Replacements in an antibody Fv against a Sporomusa DUF2188 protein

The target was the DUF2188 domain-containing protein from Sporomusa: MAKIKIYKVCSDSNWCAFKTIDSAVALIAAEIEAEAEDMKIGEETRGYYIAVTEMTEEEYDNLPDFNGF

The starting Fv, numbered sequentially along each chain, was: VH: EVQLQESGAELVRPGTSVKMSCKAAGYIFTNFSIGWVKQRPGHGLEWIGDIDPGNGKTNYNEKFKGKATLTADTSSSTAYMQLSSLTSEDSALYYCARTRPQFKRYFGYWGQGTLVTVSA VL: DIVMTQSPASLSASVGETVTITCRASENIKYKVTWYQQKQGKSPQLLVYNARIRHEGVPSRFSGSGSGTQFSLKINSLQPEDFGSYYCQHTYSLPWTFGTGTKLEIK

All structures and binding effects here were computed rather than measured, and may be mistaken.

Following heavy-chain F103M and R105S and light-chain Y31E, the target was predicted to be bound far worse than by the starting design, which remained the working design. In CDR-H3, F103 had packed against target C16, F18 and F66, and R105 had hydrogen-bonded to target N67. In CDR-L1, Y31 had rested on target A30 and E31 and hydrogen-bonded to the latter. The variant had no reliable pose. Losing aromatic rings and putting a negative charge beside target E31 were both plausible causes.

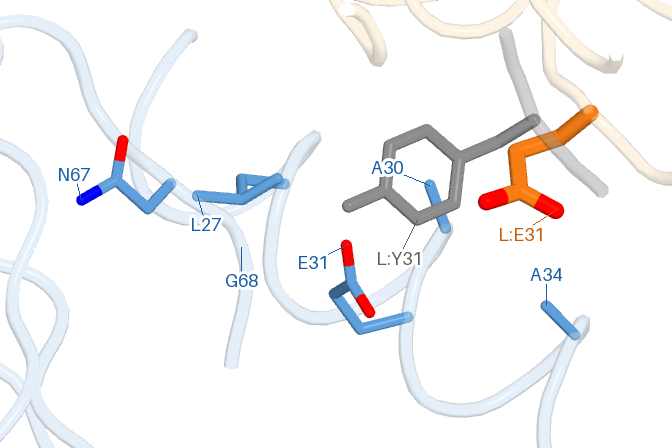
Light-chain Y31E near target L27, A30, E31 and A34, with the old side chain gray, the new one orange and the target's residues blue. Dashes in these pictures mark polar contacts in a single prediction; only those that persist from model to model count as bonds in the text.

With heavy-chain I28T and R100I and light-chain R52K, the binder gripped the target better in the model, and this became the working design. In CDR-L2, lysine preserved the arginine's packing on target A29 and A30 and its salt bridge to E33, as suits another long, positive side chain. Heavy-chain I28 and R100 had only grazed target E58 and Y60, and their successors made no lasting contact. Heavy-chain F103 lost target C16, and light-chain E56 lost its hydrogen bond to target Y60, so the contacts did not explain the gain.

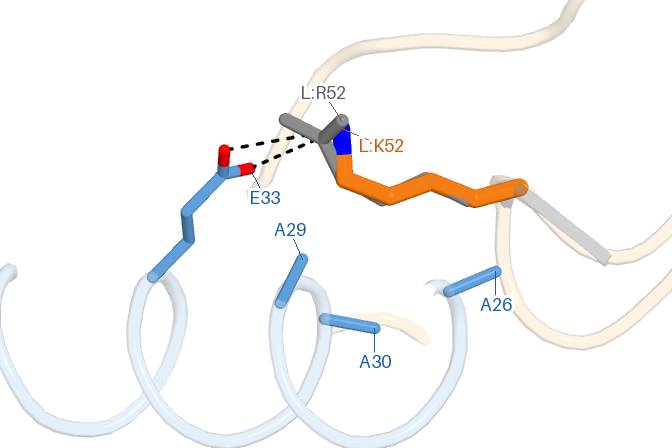
Light-chain R52K beside target A26, A29, A30 and E33.

Heavy-chain T99S with light-chain K32Y probably left the binder holding the target more tightly, according to the prediction, and both were carried forward. Position 99 in CDR-H3 had no steady contact before or after. In CDR-L1, K32 had by then only brushed target N67, and tyrosine found no regular partner. Heavy-chain F103 regained target C16, while light-chain S67 lost a hydrogen bond to the backbone of target A34. The benefit may have come indirectly, through loop positioning.

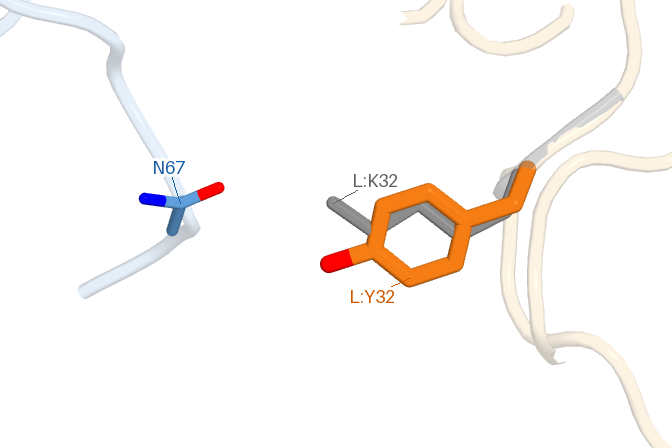
Light-chain K32Y near target N67.

Following light-chain N28L, Y49L and I53Y, predicted binding was far worse than for the working design, and the variant was dropped. In CDR-L1, N28 had hydrogen-bonded to target E37, which a leucine side chain cannot do. Framework Y49 had only skimmed target F18, and leucine lost even that. In CDR-L2, I53 had nestled against target F18, S23, A26 and L27, whereas tyrosine kept only F18 and S23. The large, flat ring may have fitted this mostly nonpolar patch poorly, although the blame could not be apportioned.

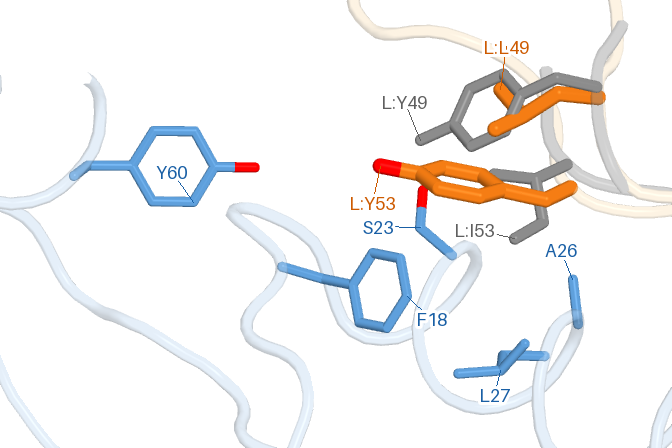
Light-chain I53Y and Y49L with target F18, S23, A26, L27 and Y60.

With heavy-chain I100G and light-chain Y32K and K52A, the modelled grip was far worse, so none was kept. Alanine at 52 gave up the salt bridge to target E33 and the packing on A29 and A30, barely reaching A26. Glycine at 100 made no steady contact and may have loosened CDR-H3. The restored light-chain K32 hydrogen-bonded to target N67, and heavy-chain T28 and N31 to target E58, though N31 lost its bond to target N62. The new bonds evidently did not make up for the losses.

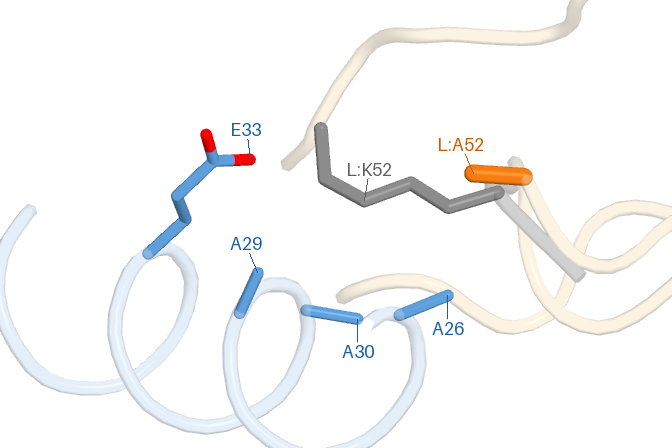
Light-chain K52A beside target A26, A29, A30 and E33.

Heavy-chain P101R with light-chain N28D and E56I was expected to leave the binder holding far less tightly, and the working design stood. P101 in CDR-H3 had packed on target Y60, N28 had hydrogen-bonded to target E37, and E56 in CDR-L2 had formed a salt bridge with target K19. No dependable pose emerged. Each replacement had a possible cost: arginine removed a rigid proline, aspartate brought like charge toward target E37, and isoleucine could not form a salt bridge.

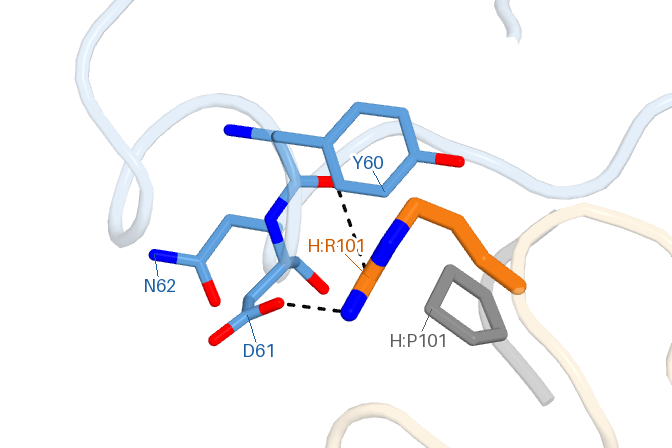
Heavy-chain P101R near target Y60, D61 and N62.

Following heavy-chain P53A and G108A, the target was predicted to be bound about as well as by the working design, which was retained. Neither position, in CDR-H2 and CDR-H3 respectively, touched the target steadily before or after. Nearby, heavy-chain T28 and N31 gained hydrogen bonds to target E58, and N31 packed on target D61 but lost its bond to N62. Heavy-chain F103 slipped off target C16. These shifts appeared to cancel out or matter little.

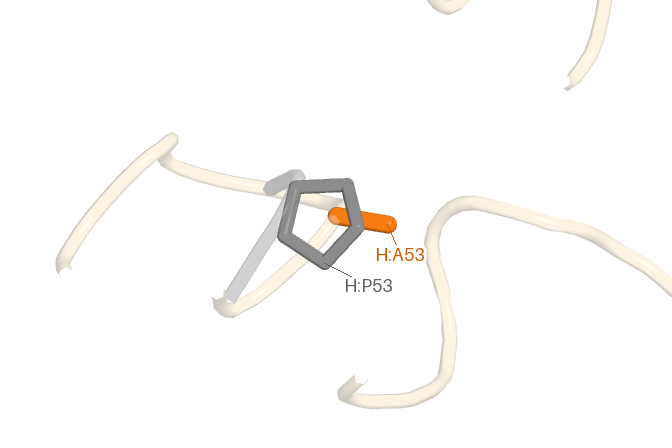
Heavy-chain P53A, with no target residue close enough to show.

With heavy-chain N55D alone, the computed grip was about the same, and the replacement was not adopted. Neither asparagine nor aspartate at this CDR-H2 position engaged the target. The added negative charge was presumably too far from the target's acidic residues to matter.

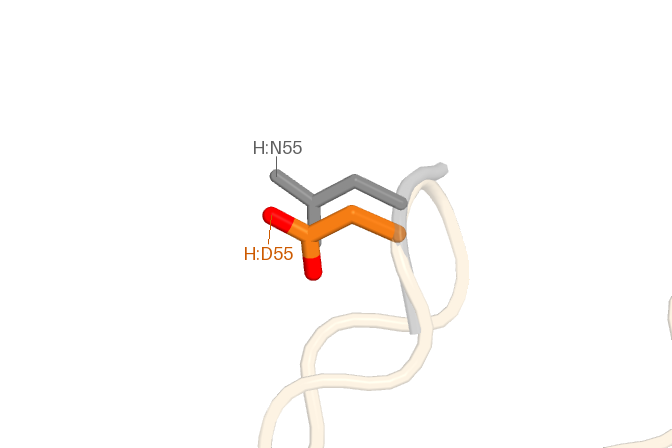
Heavy-chain N55D, with no target residue within drawing distance.

Heavy-chain F32Y with light-chain K52I probably left binding far weaker, going by the model, and both were discarded. In CDR-H1, tyrosine kept the phenylalanine's packing on target D61 and added a hydrogen bond to its backbone. Isoleucine at 52 packed on target A26 and A30 but lost A29 and the E33 salt bridge, while heavy-chain F103 lost target C16. Together with the K52A variant, this suggested that position 52 needed its positive charge, though neither replacement was tested alone.

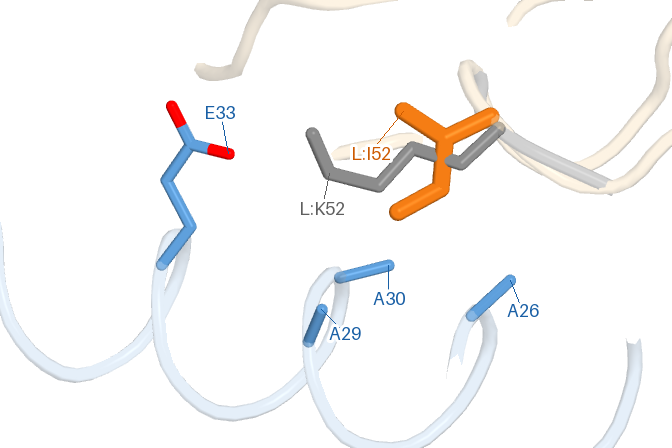
Light-chain K52I beside target A26, A29, A30 and E33.

Following heavy-chain F103P alone, the target was expected to be bound far worse, so phenylalanine stayed. Its ring had packed against target C16, F18 and F66, but proline only grazed target D65, F66 and N67. The neighboring heavy-chain Q102 lost its packing on target A17 and its backbone pairing with F66, instead packing on F66 and hydrogen-bonding to the backbone of P64. Heavy-chain R105 settled against target N67. Proline seemed both to vacate a hydrophobic site and to distort the loop.

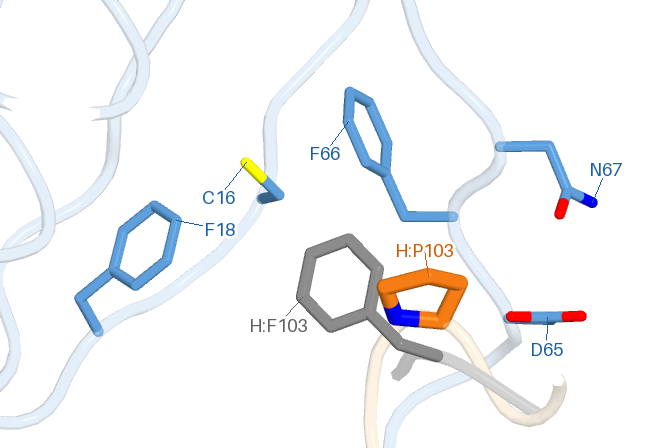
Heavy-chain F103P among target C16, F18, D65, F66 and N67.

With heavy-chain R105K and light-chain N50R, the predicted grip was worse, and the working design was unchanged. R105 had by then only a faint contact with target N67, and lysine had no steady one. In CDR-L2, N50 had lightly touched target L27 and A30, while arginine formed a salt bridge with target E31. Light-chain Y31 and K52 also gained packing on target A34 and A26, respectively. The contacts did not account for the decline, but an extra salt bridge was clearly no guarantee of improvement.

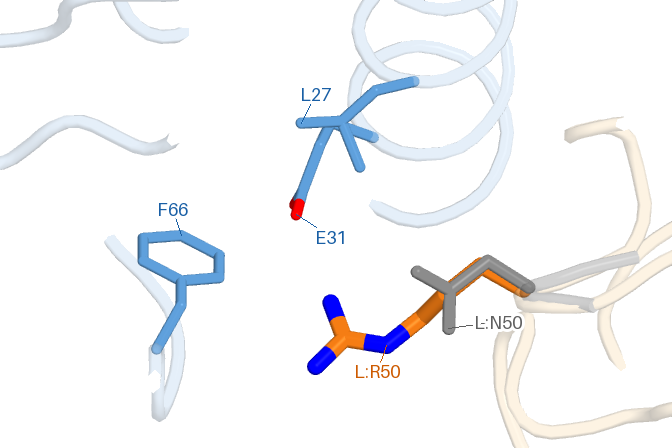
Light-chain N50R near target L27, E31 and F66.

Heavy-chain F103L on its own was predicted to leave the binder holding far less tightly, and it was set aside. Leucine still packed on target F66 but no longer reached C16 or F18. Next door, heavy-chain K104 traded its backbone hydrogen bond to target D65 for a salt bridge. Hydrophobicity alone was apparently insufficient. In line with the methionine and proline variants, the site seemed to need the breadth of an aromatic ring.

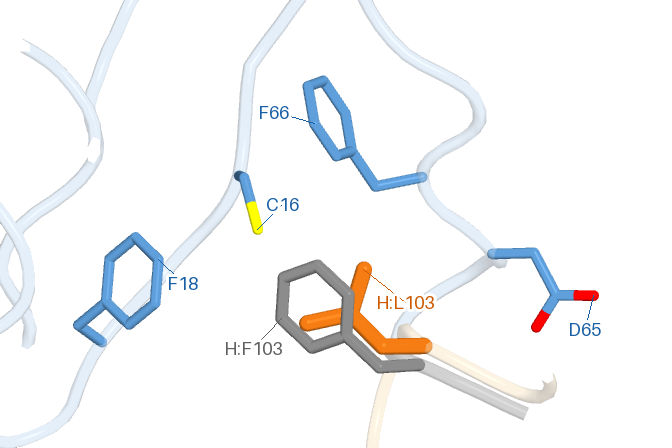
Heavy-chain F103L among target C16, F18, D65 and F66.

Following heavy-chain F32V, modelled binding was worse than for the working design, which kept its phenylalanine. The ring had lain against target D61, and valine made no steady contact, probably because it was too short. The earlier tyrosine had preserved this packing, but its pairing with light-chain K52I left its own merit unknown.

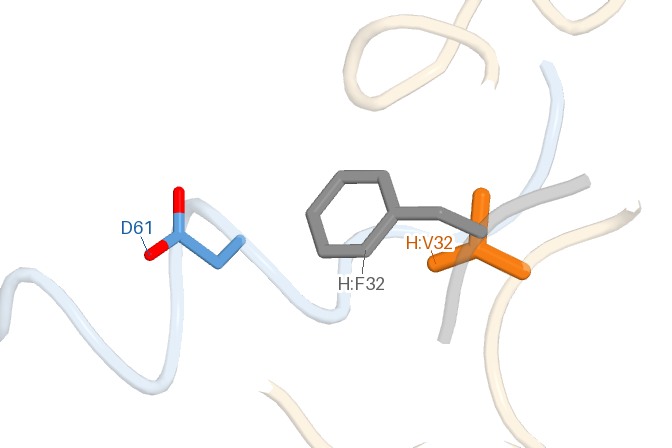
Heavy-chain F32V next to target D61.

With heavy-chain Y106I, the binder was computed to grip the target better, and this became the working design. Neither residue at this CDR-H3 position touched the target steadily. The only new contact was light-chain Y31 packing on target L27. Since the replacement was made alone, the gain belonged to it, perhaps because the smaller side chain let the neighboring loops settle closer to the target.

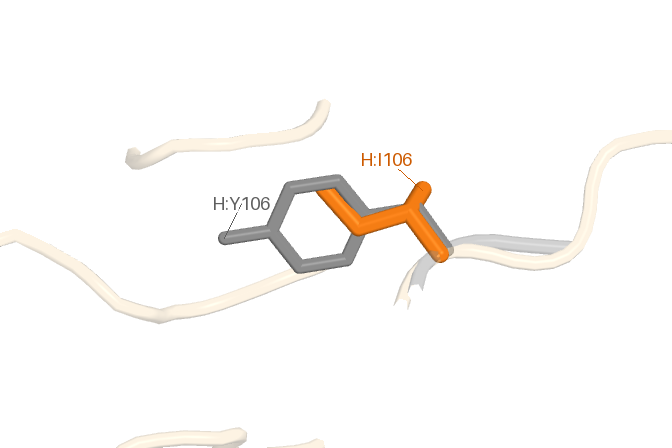
Heavy-chain Y106I, with no target residue near enough to appear.

Light-chain Y31H with E56D probably left binding just as tight, by the prediction, and the pair was not taken up. Histidine kept the packing on target A30 and E31 and the hydrogen bond to E31, but lost L27. The shorter aspartate barely reached target K19, losing the salt bridge but also the close approach to the like-charged target E57, which may have evened things out. Heavy-chain F103 lost target C16 and its backbone bond to D65, while light-chain S67 regained its bond to the backbone of target A34.

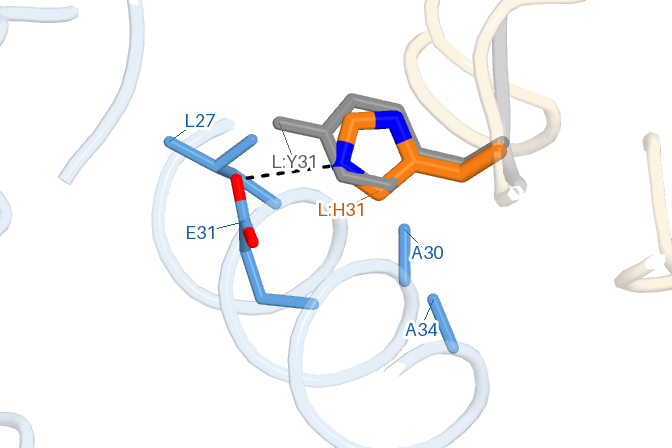
Light-chain Y31H with target L27, A30, E31 and A34.

Following light-chain I53V, the target was expected to be bound about equally well, and isoleucine was retained. Unlike the earlier tyrosine, valine kept the packing on target F18, S23, A26 and L27, suggesting that a compact, branched side chain sufficed. Light-chain Y49 and N50 gained packing on target F18 and L27, respectively, while heavy-chain F103 lost its backbone bond to target D65.

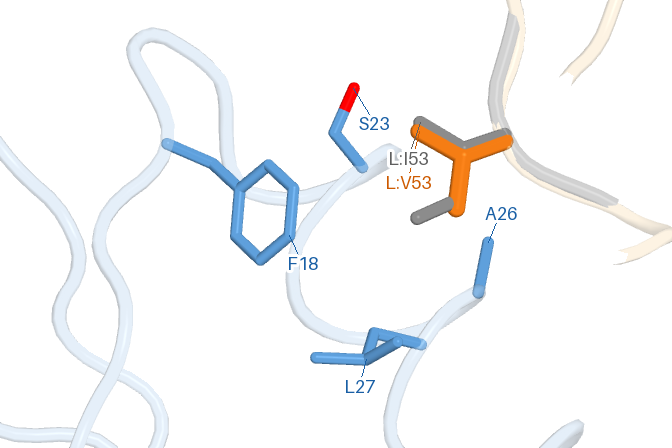
Light-chain I53V against target F18, S23, A26 and L27.

The best design overall carried heavy-chain I28T, T99S, R100I and Y106I and light-chain K32Y and R52K. It had a confidently modelled interface and was predicted to bind far better than the starting design. Its sequence was: VH: EVQLQESGAELVRPGTSVKMSCKAAGYTFTNFSIGWVKQRPGHGLEWIGDIDPGNGKTNYNEKFKGKATLTADTSSSTAYMQLSSLTSEDSALYYCARSIPQFKRIFGYWGQGTLVTVSA VL: DIVMTQSPASLSASVGETVTITCRASENIKYYVTWYQQKQGKSPQLLVYNAKIRHEGVPSRFSGSGSGTQFSLKINSLQPEDFGSYYCQHTYSLPWTFGTGTKLEIK

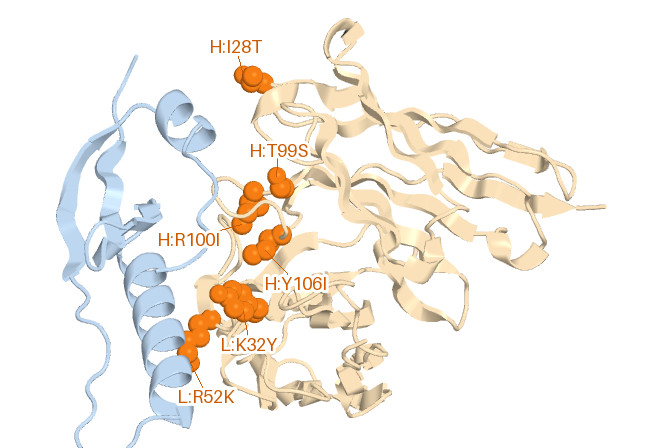
The whole final complex, with the target pale blue, the binder pale orange and side chains that differ from the start as orange spheres.

The predictions favored keeping the CDR-H3 tip intact, above all heavy-chain F103 against target C16, F18 and F66. Around it, P101 packed on target Y60 and D61, and Q102 and K104 hydrogen-bonded to target A17, F66 and D65. Heavy-chain 32 appeared to need a ring large enough to reach target D61.

On the light chain, with less certainty because most replacements came in groups, they favored lysine or arginine at 52 for target E33, and isoleucine or valine at 53 for the patch around target F18 and L27. They also favored a hydrogen-bonding ring at 31, either tyrosine or histidine, for target E31, and a neutral donor such as asparagine at 28 for target E37.

The things to avoid were nonaromatic residues at heavy-chain 103, a short side chain at heavy-chain 32 and, more tentatively, lost charge at light-chain 52, a bulky ring at light-chain 53 and acidic residues facing target E31 or E37. The predicted gains came from variants that preserved the main contacts while changing residues that hardly touched the target, such as heavy-chain 106.